Engineer: The surface this antibody Fv covers is mostly helical, with loops alongside, and belongs to a HigA-family addiction module antidote protein from a Nitrospirota bacterium.

The target sequence is: MVTIGHLLEHPGVILKEEFMEPLGISQSRLAREIGVSFVRINEIVRRKRGFTPDTAIRVAKYFGNTPQFWLHWQSNYDLQKTLSAHKKEYRRIPSLDHAVGQ

The starting binder is: VH: QVQLVQSGAEVKKPGASVKVSCRASGYTSRAATDSWVRQAPGQGLEWMGWIYAYPPGMDYSQKLQGRVTMTTDTSTNTVYMELRTLQSDDTAVYYCAREDLVPNPGGGPGRKMVWGQGTTVTVSS VL: DVVMTQSPLSLPVTLGQPASISCRSSQSLDDFLGFTLLNWFQQGPGQSPRRLIYKASNRASGVPDRFSGSGSGTDFTLKISRVEAEDVGVYYCMQDRYSPPTFGGGTKVEIK

Co-folded model of the target and the binder:
Amino acid sequence: MVTIGHLLEHPGVILKEEFMEPLGISQSRLAREIGVSFVRINEIVRRKRGFTPDTAIRVAKYFGNTPQFWLHWQSNYDLQKTLSAHKKEYRRIPSLDHAVGQ
Amino acid sequence: QVQLVQSGAEVKKPGASVKVSCRASGYTSRAATDSWVRQAPGQGLEWMGWIYAYPPGMDYSQKLQGRVTMTTDTSTNTVYMELRTLQSDDTAVYYCAREDLVPNPGGGPGRKMVWGQGTTVTVSS
Amino acid sequence: DVVMTQSPLSLPVTLGQPASISCRSSQSLDDFLGFTLLNWFQQGPGQSPRRLIYKASNRASGVPDRFSGSGSGTDFTLKISRVEAEDVGVYYCMQDRYSPPTFGGGTKVEIK
Repeated sequence: MVTIGHLLEHPGVILKEEFMEPLGISQSRLAREIGVSFVRINEIVRRKRGFTPDTAIRVAKYFGNTPQFWLHWQSNYDLQKTLSAHKKEYRRIPSLDHAVGQ
Repeated sequence: QVQLVQSGAEVKKPGASVKVSCRASGYTSRAATDSWVRQAPGQGLEWMGWIYAYPPGMDYSQKLQGRVTMTTDTSTNTVYMELRTLQSDDTAVYYCAREDLVPNPGGGPGRKMVWGQGTTVTVSS
Repeated sequence: DVVMTQSPLSLPVTLGQPASISCRSSQSLDDFLGFTLLNWFQQGPGQSPRRLIYKASNRASGVPDRFSGSGSGTDFTLKISRVEAEDVGVYYCMQDRYSPPTFGGGTKVEIK
């Protein structure tokens, strides 16, 4: 069991700060080497675009981690953001298991 | 430059639990992965599980499923491994390890794995 | 589980000479991205393990260039080009292609 005490950063921040910057890899170099447009990488690091399976595979091959790392990060980020934005709406959804003990 | 320091040796009776801590000092990546590995006396290495803080997740050895819990406290940069229902064959040195991406000299991506000093757990009646 | 078989179990070596350790897996360790997920570790007497090689042939940061790994599929080799006194200890191969990761039984390297 793992606990996070604050909201996740967008996975593009992780790509920039934990992978590209420590290795001295520019956005244009990354885009060229993984075969995607500069705009795709720029929008990801600017938190305007998420990781798709295609992007996750390409980035994972390049840096030597897993596509699952990027996709799990993206999924958890999206979940936290969505919950935060629509909290009251989700609280109204009934639970199937709640009704019995009356 | 990352250093992992584990809690001290423990002596336990069968049926008890043990919780070993592993605290990191120095720089650590949010993308780092932690592992627990044990080594029974005179034996080889046995993987126990992985844990990562960001996003949270873990994967345990099927052999230990139900008896092991791994947790992290990101505020203290510490990972914990708890093993319950101890038996004599759980006597071992328990290691934590952290893997991170690092730059190689001359450029390009490298990998570094740092190990804790080990924690001896003895289970005897 | 993937079985990792090392040979030899014990390897007496002469300082300054080459040494070679074999590891065989019960399943291919090549993944769909073209990586070969085989690691080599060394554990000196009374010490924690350290990783020497990852992805079959990549030297971990800080590991001397006298260590090299090779192989793909199911057959792997760790070589030490010129053995030094600090190279004594037990060497383990380990696969992380399949869950659970599994270690070989170890090869004890001793100076003659």

Numbering runs sequentially along each chain. Binder residues carry HC or LC, for heavy or light chain, and unmarked residues are the target's. How does the Fv sit?

Analyst: All structures and binding effects here are predictions, not experimental findings. HC CDR-H1 lies against Glu18 and Phe19, CDR-H2 against Leu8 and Trp73, and CDR-H3 near Leu23, while the LC meets Lys61 and Gly64. Each round is compared with the baseline, the best design so far.

Engineer: Round 1 pairs HC Arg30→Thr with HC Ala53→Arg. What do the original residues do?

Analyst: HC Arg30 forms salt bridges with Glu17 and Glu18 and rests on Ile14, while HC Ala53 grazes Val2. Computed binding goes down, and the variant has no reliable placement. Threonine cannot replace those charge pairs, a plausible cause, but the added arginine may also hurt.

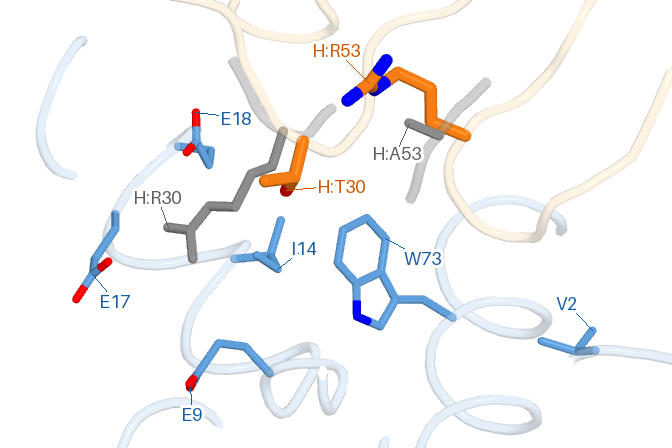
HC Arg30→Thr and HC Ala53→Arg near Val2, Ile14, Glu17 and Glu18, with old side chains gray, new ones orange and target residues blue. Throughout, dashed lines are the polar contacts of just the one model drawn; the text goes by what most predictions agree on, which may be fewer bonds.

Engineer: Round 2 is LC Phe35→Gln, at a CDR-L1 ring lying against Lys61 and Gly64.

Analyst: Down goes computed binding, again with an uncertain pose. Glycine leaves its backbone exposed and lysine has a long hydrocarbon stem, so a flat ring probably covers them better than a flexible amide.

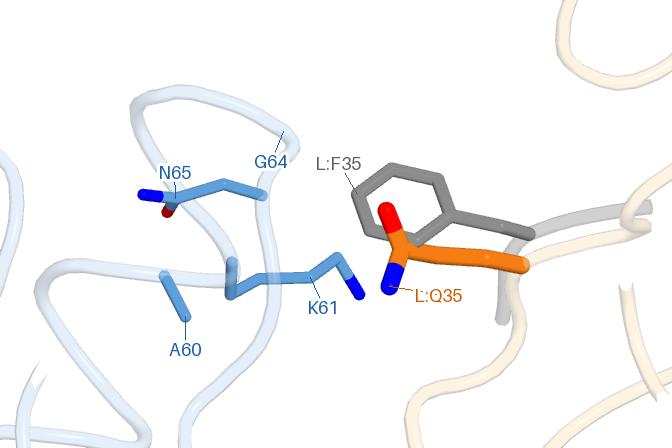
LC Phe35→Gln beside Lys61 and Gly64.

Engineer: What about HC Tyr52→Leu in round 3? The tyrosine only brushes Val2.

Analyst: Computed binding holds about level, so the baseline stays. The leucine finds no lasting contact, though HC Pro103 picks up Phe19. The ring apparently contributes little in this design.

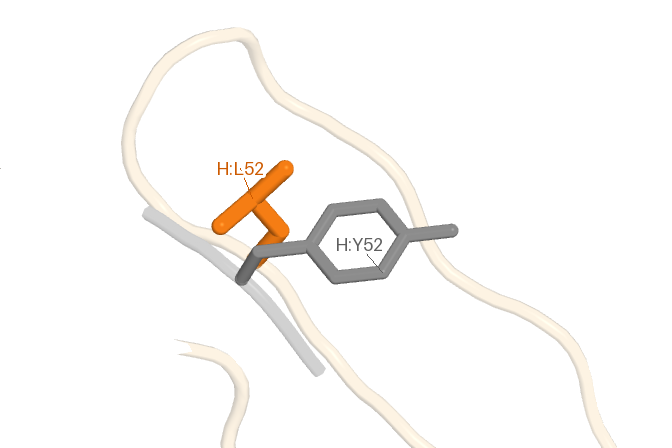
HC Tyr52→Leu, with no target residue near enough to draw.

Engineer: Round 4 combines HC Tyr54→Ile and LC Phe35→Val.

Analyst: The tyrosine sits against Leu8 and Trp73, the phenylalanine against Lys61 and Gly64. Computed binding goes down sharply, with no trustworthy pose. Both replacements are hydrophobic, so ring shape and reach may matter, but their effects cannot be separated.

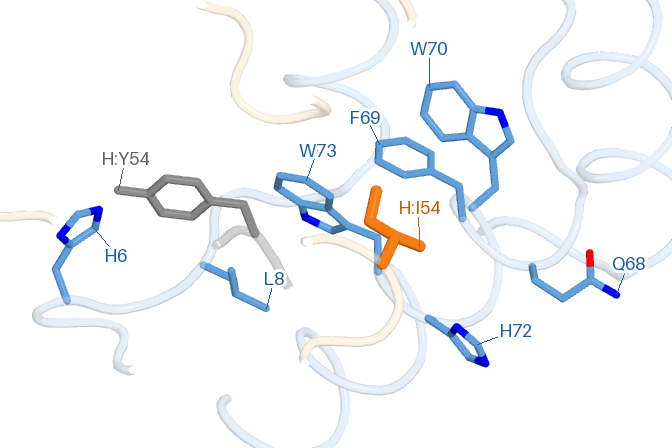
HC Tyr54→Ile laid onto the earlier design's pose, near Leu8, His72 and Trp73.

Engineer: In round 5, HC Tyr27→Leu replaces a hydrogen-bond partner of Glu18. What follows?

Analyst: Little change in computed binding, and the mutation is not kept. The leucine has no stable partner, while HC Tyr54 gains His6. The lost bond seems dispensable, perhaps because HC Ser29 and HC Arg30 also engage Glu18.

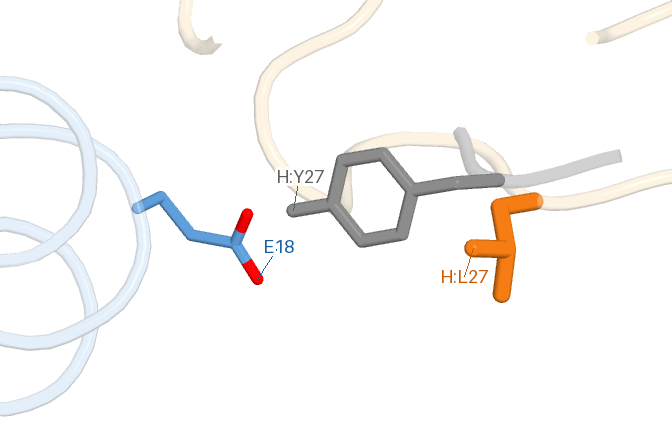
HC Tyr27→Leu beside Glu18.

Engineer: Round 6 is HC Arg111→Phe, in CDR-H3.

Analyst: The arginine hydrogen-bonds to the backbone of Phe63 and Gly64. With phenylalanine, computed binding goes up, making this the baseline. The ring lies on Gly64, and elsewhere HC Pro55 gains Leu8 and HC Pro103 gains Phe19. Covering the glycine may be worth more than hydrogen bonds that compete with water.

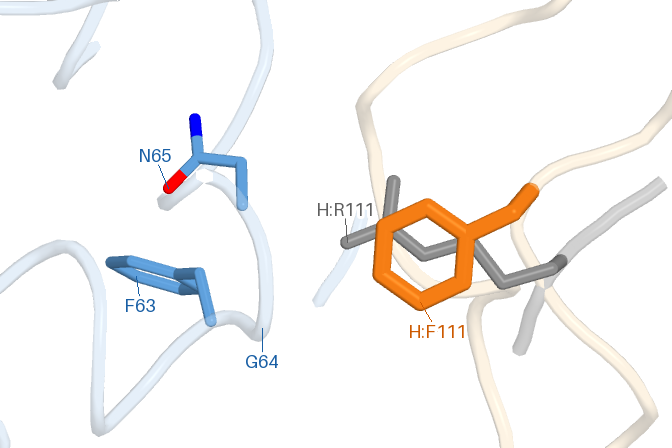
HC Arg111→Phe beside Phe63, Gly64 and Asn65.

Engineer: Round 7 tries HC Arg30→Lys, at the residue touching Ile14, Glu17 and Glu18.

Analyst: Computed binding goes down. The lysine pairs with Glu9 instead, giving up the arginine's contacts. Charge alone seems insufficient, probably because arginine's broad guanidinium group can span neighboring carboxylates.

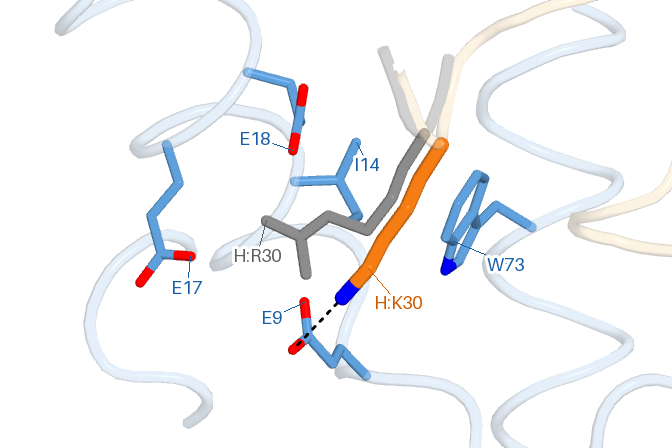
HC Arg30→Lys among Glu9, Ile14, Glu17 and Glu18.

Engineer: And LC Phe35→Arg in round 8, where the ring covers Lys61 and Gly64?

Analyst: That sends computed binding down. The arginine hydrogen-bonds to the Asn65 backbone, but the ring's packing disappears, LC Leu33 stops packing on Lys61, and HC Pro55 loses His72. The new bond apparently cannot repay the lost nonpolar cover.

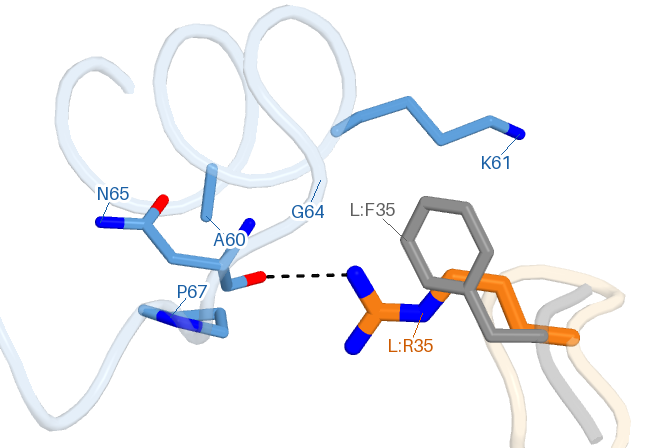
LC Phe35→Arg near Lys61, Gly64 and Asn65.

Engineer: Round 9 joins HC Pro105→Ser to LC Phe35→Gln.

Analyst: The proline rests on Leu23, the phenylalanine on Lys61 and Gly64. Computed binding goes down a long way. The serine makes no consistent contact and the glutamine only skims Gly64, while HC Val102 and HC Pro103 both lose Phe19. The glutamine is unfavorable alone in round 2; removing the proline may also loosen CDR-H3, but that is not isolated.

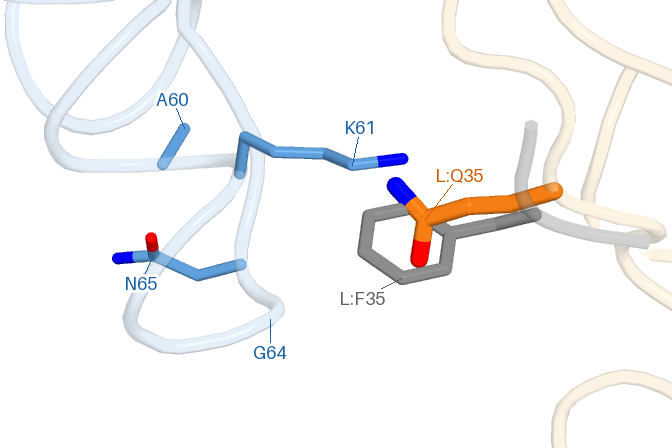
LC Phe35→Gln near Lys61, Gly64 and Asn65.

Engineer: Round 10 has HC Tyr54→Asp with LC Phe35→Ser. The rings currently meet Trp73 and the Lys61 and Gly64 patch, respectively.

Analyst: Computed binding goes down steeply, and no dependable pose emerges. Small polar groups probably leave both surfaces uncovered, although neither mutation's share is known.

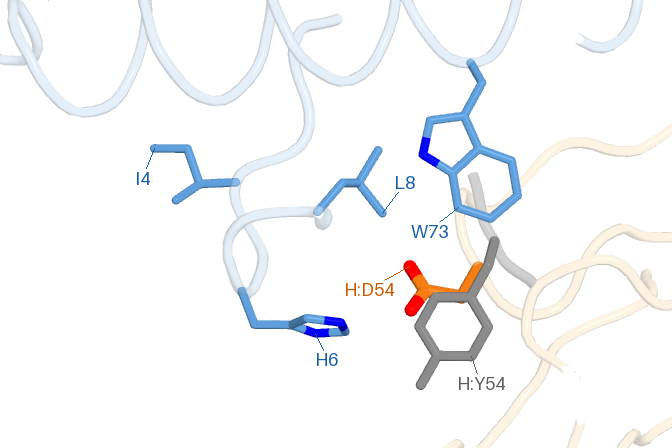
HC Tyr54→Asp near His6, Leu8 and Trp73.

Engineer: Round 11 brings HC Pro55→Ile and HC Asn104→Ile.

Analyst: The proline contacts Leu8, His72, Trp73 and Asn76, while the asparagine just reaches Leu23. Computed binding goes up, and both mutations enter the baseline. HC Ile55 trades Asn76 for Phe69, whereas HC Ile104 stays marginal. HC Pro56 takes up Asn76 and the HC Leu101 backbone bonds to Asn65, though HC Ser29 loses its bond to Glu18. A branched side chain plausibly fills the aromatic patch better, but the credit belongs to the pair.

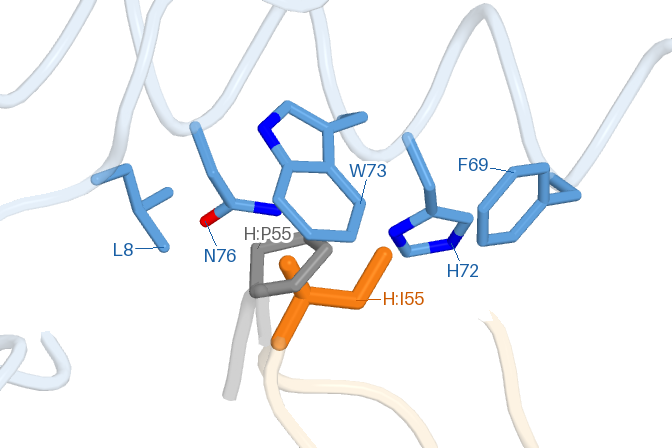
HC Pro55→Ile among Leu8, Phe69, His72, Trp73 and Asn76.

Engineer: What does HC Pro109→Trp do in round 12? That proline has no regular contact with the target.

Analyst: It leaves computed binding essentially unchanged and is not carried forward. The tryptophan nestles against Leu23, Ile25, Tyr62 and Phe63 and hydrogen-bonds to the Phe63 backbone. However, HC Leu101 shifts from Asn65 and Phe69 to Phe19 and Leu23, and HC Val102 loses Glu18. The gains and losses may cancel.

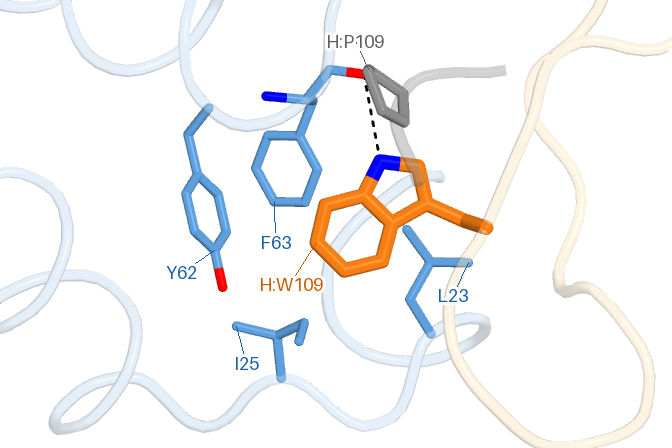
HC Pro109→Trp near Leu23, Ile25, Tyr62 and Phe63, with the old binder laid onto the new pose.

Engineer: Round 13 is HC Ile104→Ser, where the isoleucine hardly meets Leu23.

Analyst: Here computed binding goes up, and serine joins the baseline. It is just as peripheral, while HC Ser29 regains its bond to Glu18. Local contacts don't explain the gain; a small polar residue may simply suit an exposed loop position.

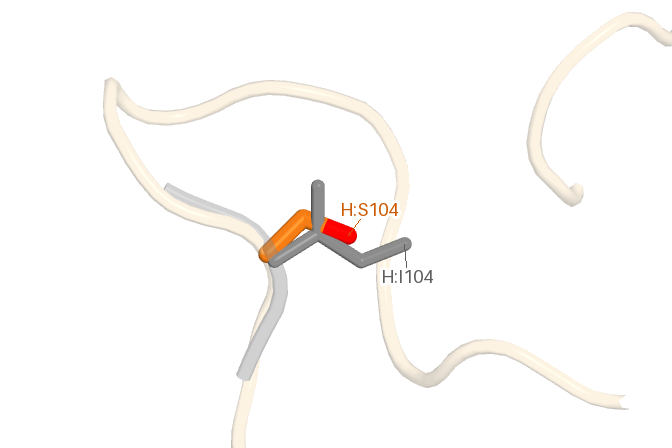
HC Ile104→Ser, with no target residue within drawing range.

Engineer: Round 14 tries LC Phe32→Asp, at a ring without a persistent target partner.

Analyst: Computed binding barely moves, so the phenylalanine stays. The aspartate has no such partner either, though HC Val102 gains Leu23. Tolerance of so different a side chain suggests a position outside the interface.

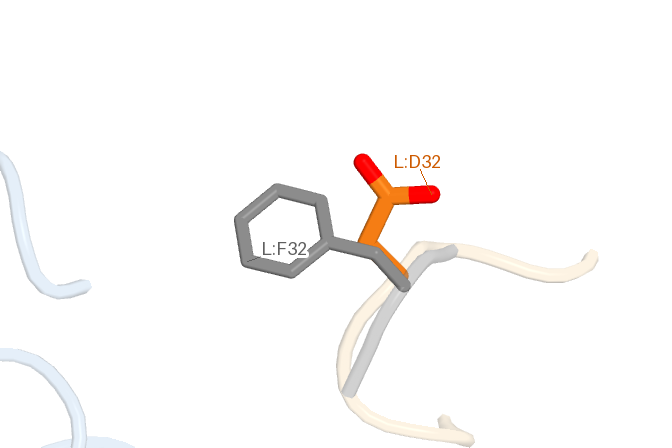
LC Phe32→Asp, with no target residue close enough to show.

Engineer: How about HC Pro56→Lys in round 15?

Analyst: The proline fits against Ile4 and Asn76, and with lysine computed binding goes down. The lysine merely grazes His6. HC Tyr52 loses His72, HC Ile55 loses Phe69, and framework HC Thr74 loses its hydrogen bond to His6. Proline's rigidity may help hold CDR-H2 in shape.

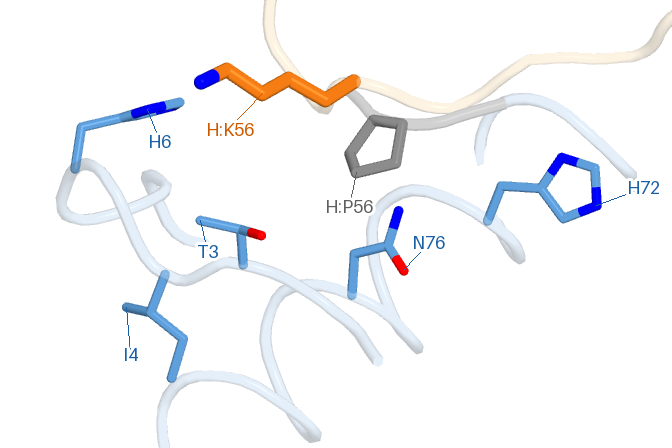
HC Pro56→Lys near Ile4, His6 and Asn76.

Engineer: Round 16 combines HC Tyr54→Asn and HC Phe111→Leu.

Analyst: The tyrosine now lies against His6, Leu8 and Trp73, with a backbone hydrogen bond to His6, and the phenylalanine covers Gly64. The pair takes computed binding down. The asparagine only brushes Ile4, Leu8 and Trp73, the leucine keeps no steady contact, and HC Ile55 loses Phe69. Both seem too short to replace the rings, though either could drive the decline.

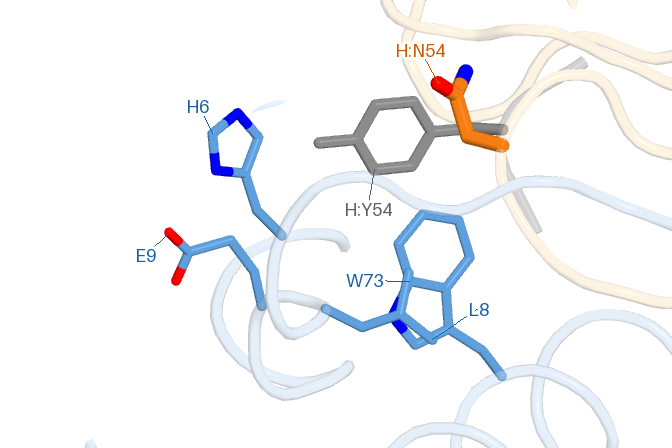
HC Tyr54→Asn near His6, Leu8 and Trp73.

Engineer: Round 17 is HC Pro56→His, again at the contact with Ile4 and Asn76.

Analyst: Computed binding goes down. The histidine rests on Val2 and Thr3 and hydrogen-bonds to the Thr3 backbone, but HC Tyr52, HC Tyr54 and HC Ile55 lose packing on His72, His6 and Phe69, respectively. As with lysine, the neighbors suffer, which supports a loop-shaping role for proline.

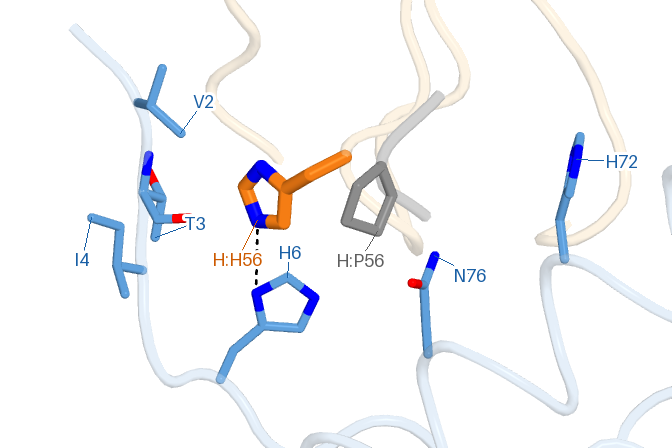
HC Pro56→His near Val2, Thr3, Ile4 and Asn76.

Engineer: Round 18 is HC Phe111→Arg, swapping the ring on Gly64 for the starting residue.

Analyst: With that swap, computed binding goes down. The arginine recovers its bonds to the Phe63 and Gly64 backbone and also packs on Gly64, but HC Leu101 loses its Asn65 bond and HC Pro103 loses Phe19. Together with round 6, this suggests that phenylalanine helps seat the rest of CDR-H3.

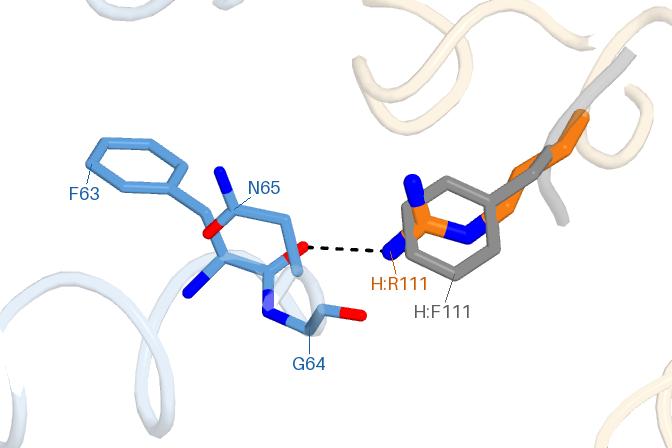
HC Phe111→Arg beside Phe63, Gly64 and Asn65.

Engineer: Which design comes out best overall?

Analyst: The round 13 baseline, which differs from the start by HC Pro55→Ile, HC Asn104→Ser and HC Arg111→Phe. Its computed binding is far above the start's, and its interface is confidently predicted.

Its sequence is: VH: QVQLVQSGAEVKKPGASVKVSCRASGYTSRAATDSWVRQAPGQGLEWMGWIYAYIPGMDYSQKLQGRVTMTTDTSTNTVYMELRTLQSDDTAVYYCAREDLVPSPGGGPGFKMVWGQGTTVTVSS VL: DVVMTQSPLSLPVTLGQPASISCRSSQSLDDFLGFTLLNWFQQGPGQSPRRLIYKASNRASGVPDRFSGSGSGTDFTLKISRVEAEDVGVYYCMQDRYSPPTFGGGTKVEIK

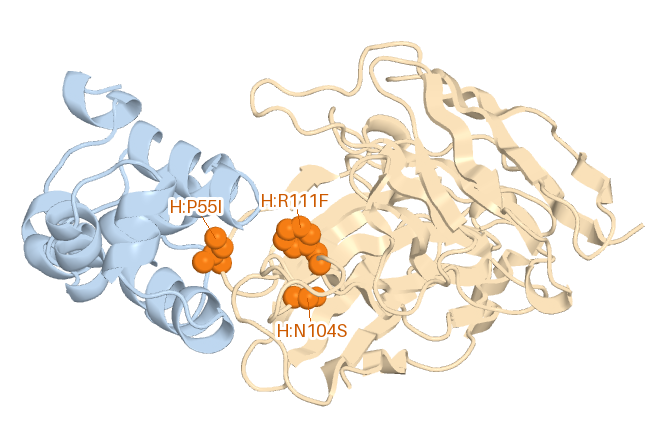
The whole final complex, with the target pale blue, the binder pale orange and side chains that differ from the start as orange spheres.

Engineer: So what does this target want from a binder?

Analyst: The predictions favor arginine at HC 30 for the acidic patch of Glu9, Glu17 and Glu18, and phenylalanine at both LC 35 and HC 111 over Gly64. Around Leu8, Phe69 and Trp73 they favor HC Tyr54 and HC Ile55, although neither position is varied alone, with HC Pro56 beside them. Nonpolar CDR-H3 residues, including HC Pro103 and HC Pro105, cover Phe19 and Leu23, while peripheral HC 104 does better with serine than isoleucine.

They disfavor lysine at HC 30, polar or charged replacements for the rings over Gly64, and lysine or histidine at HC 56. Added bulk, as at HC 109, brings no predicted gain when its new contacts come with losses elsewhere in the loop.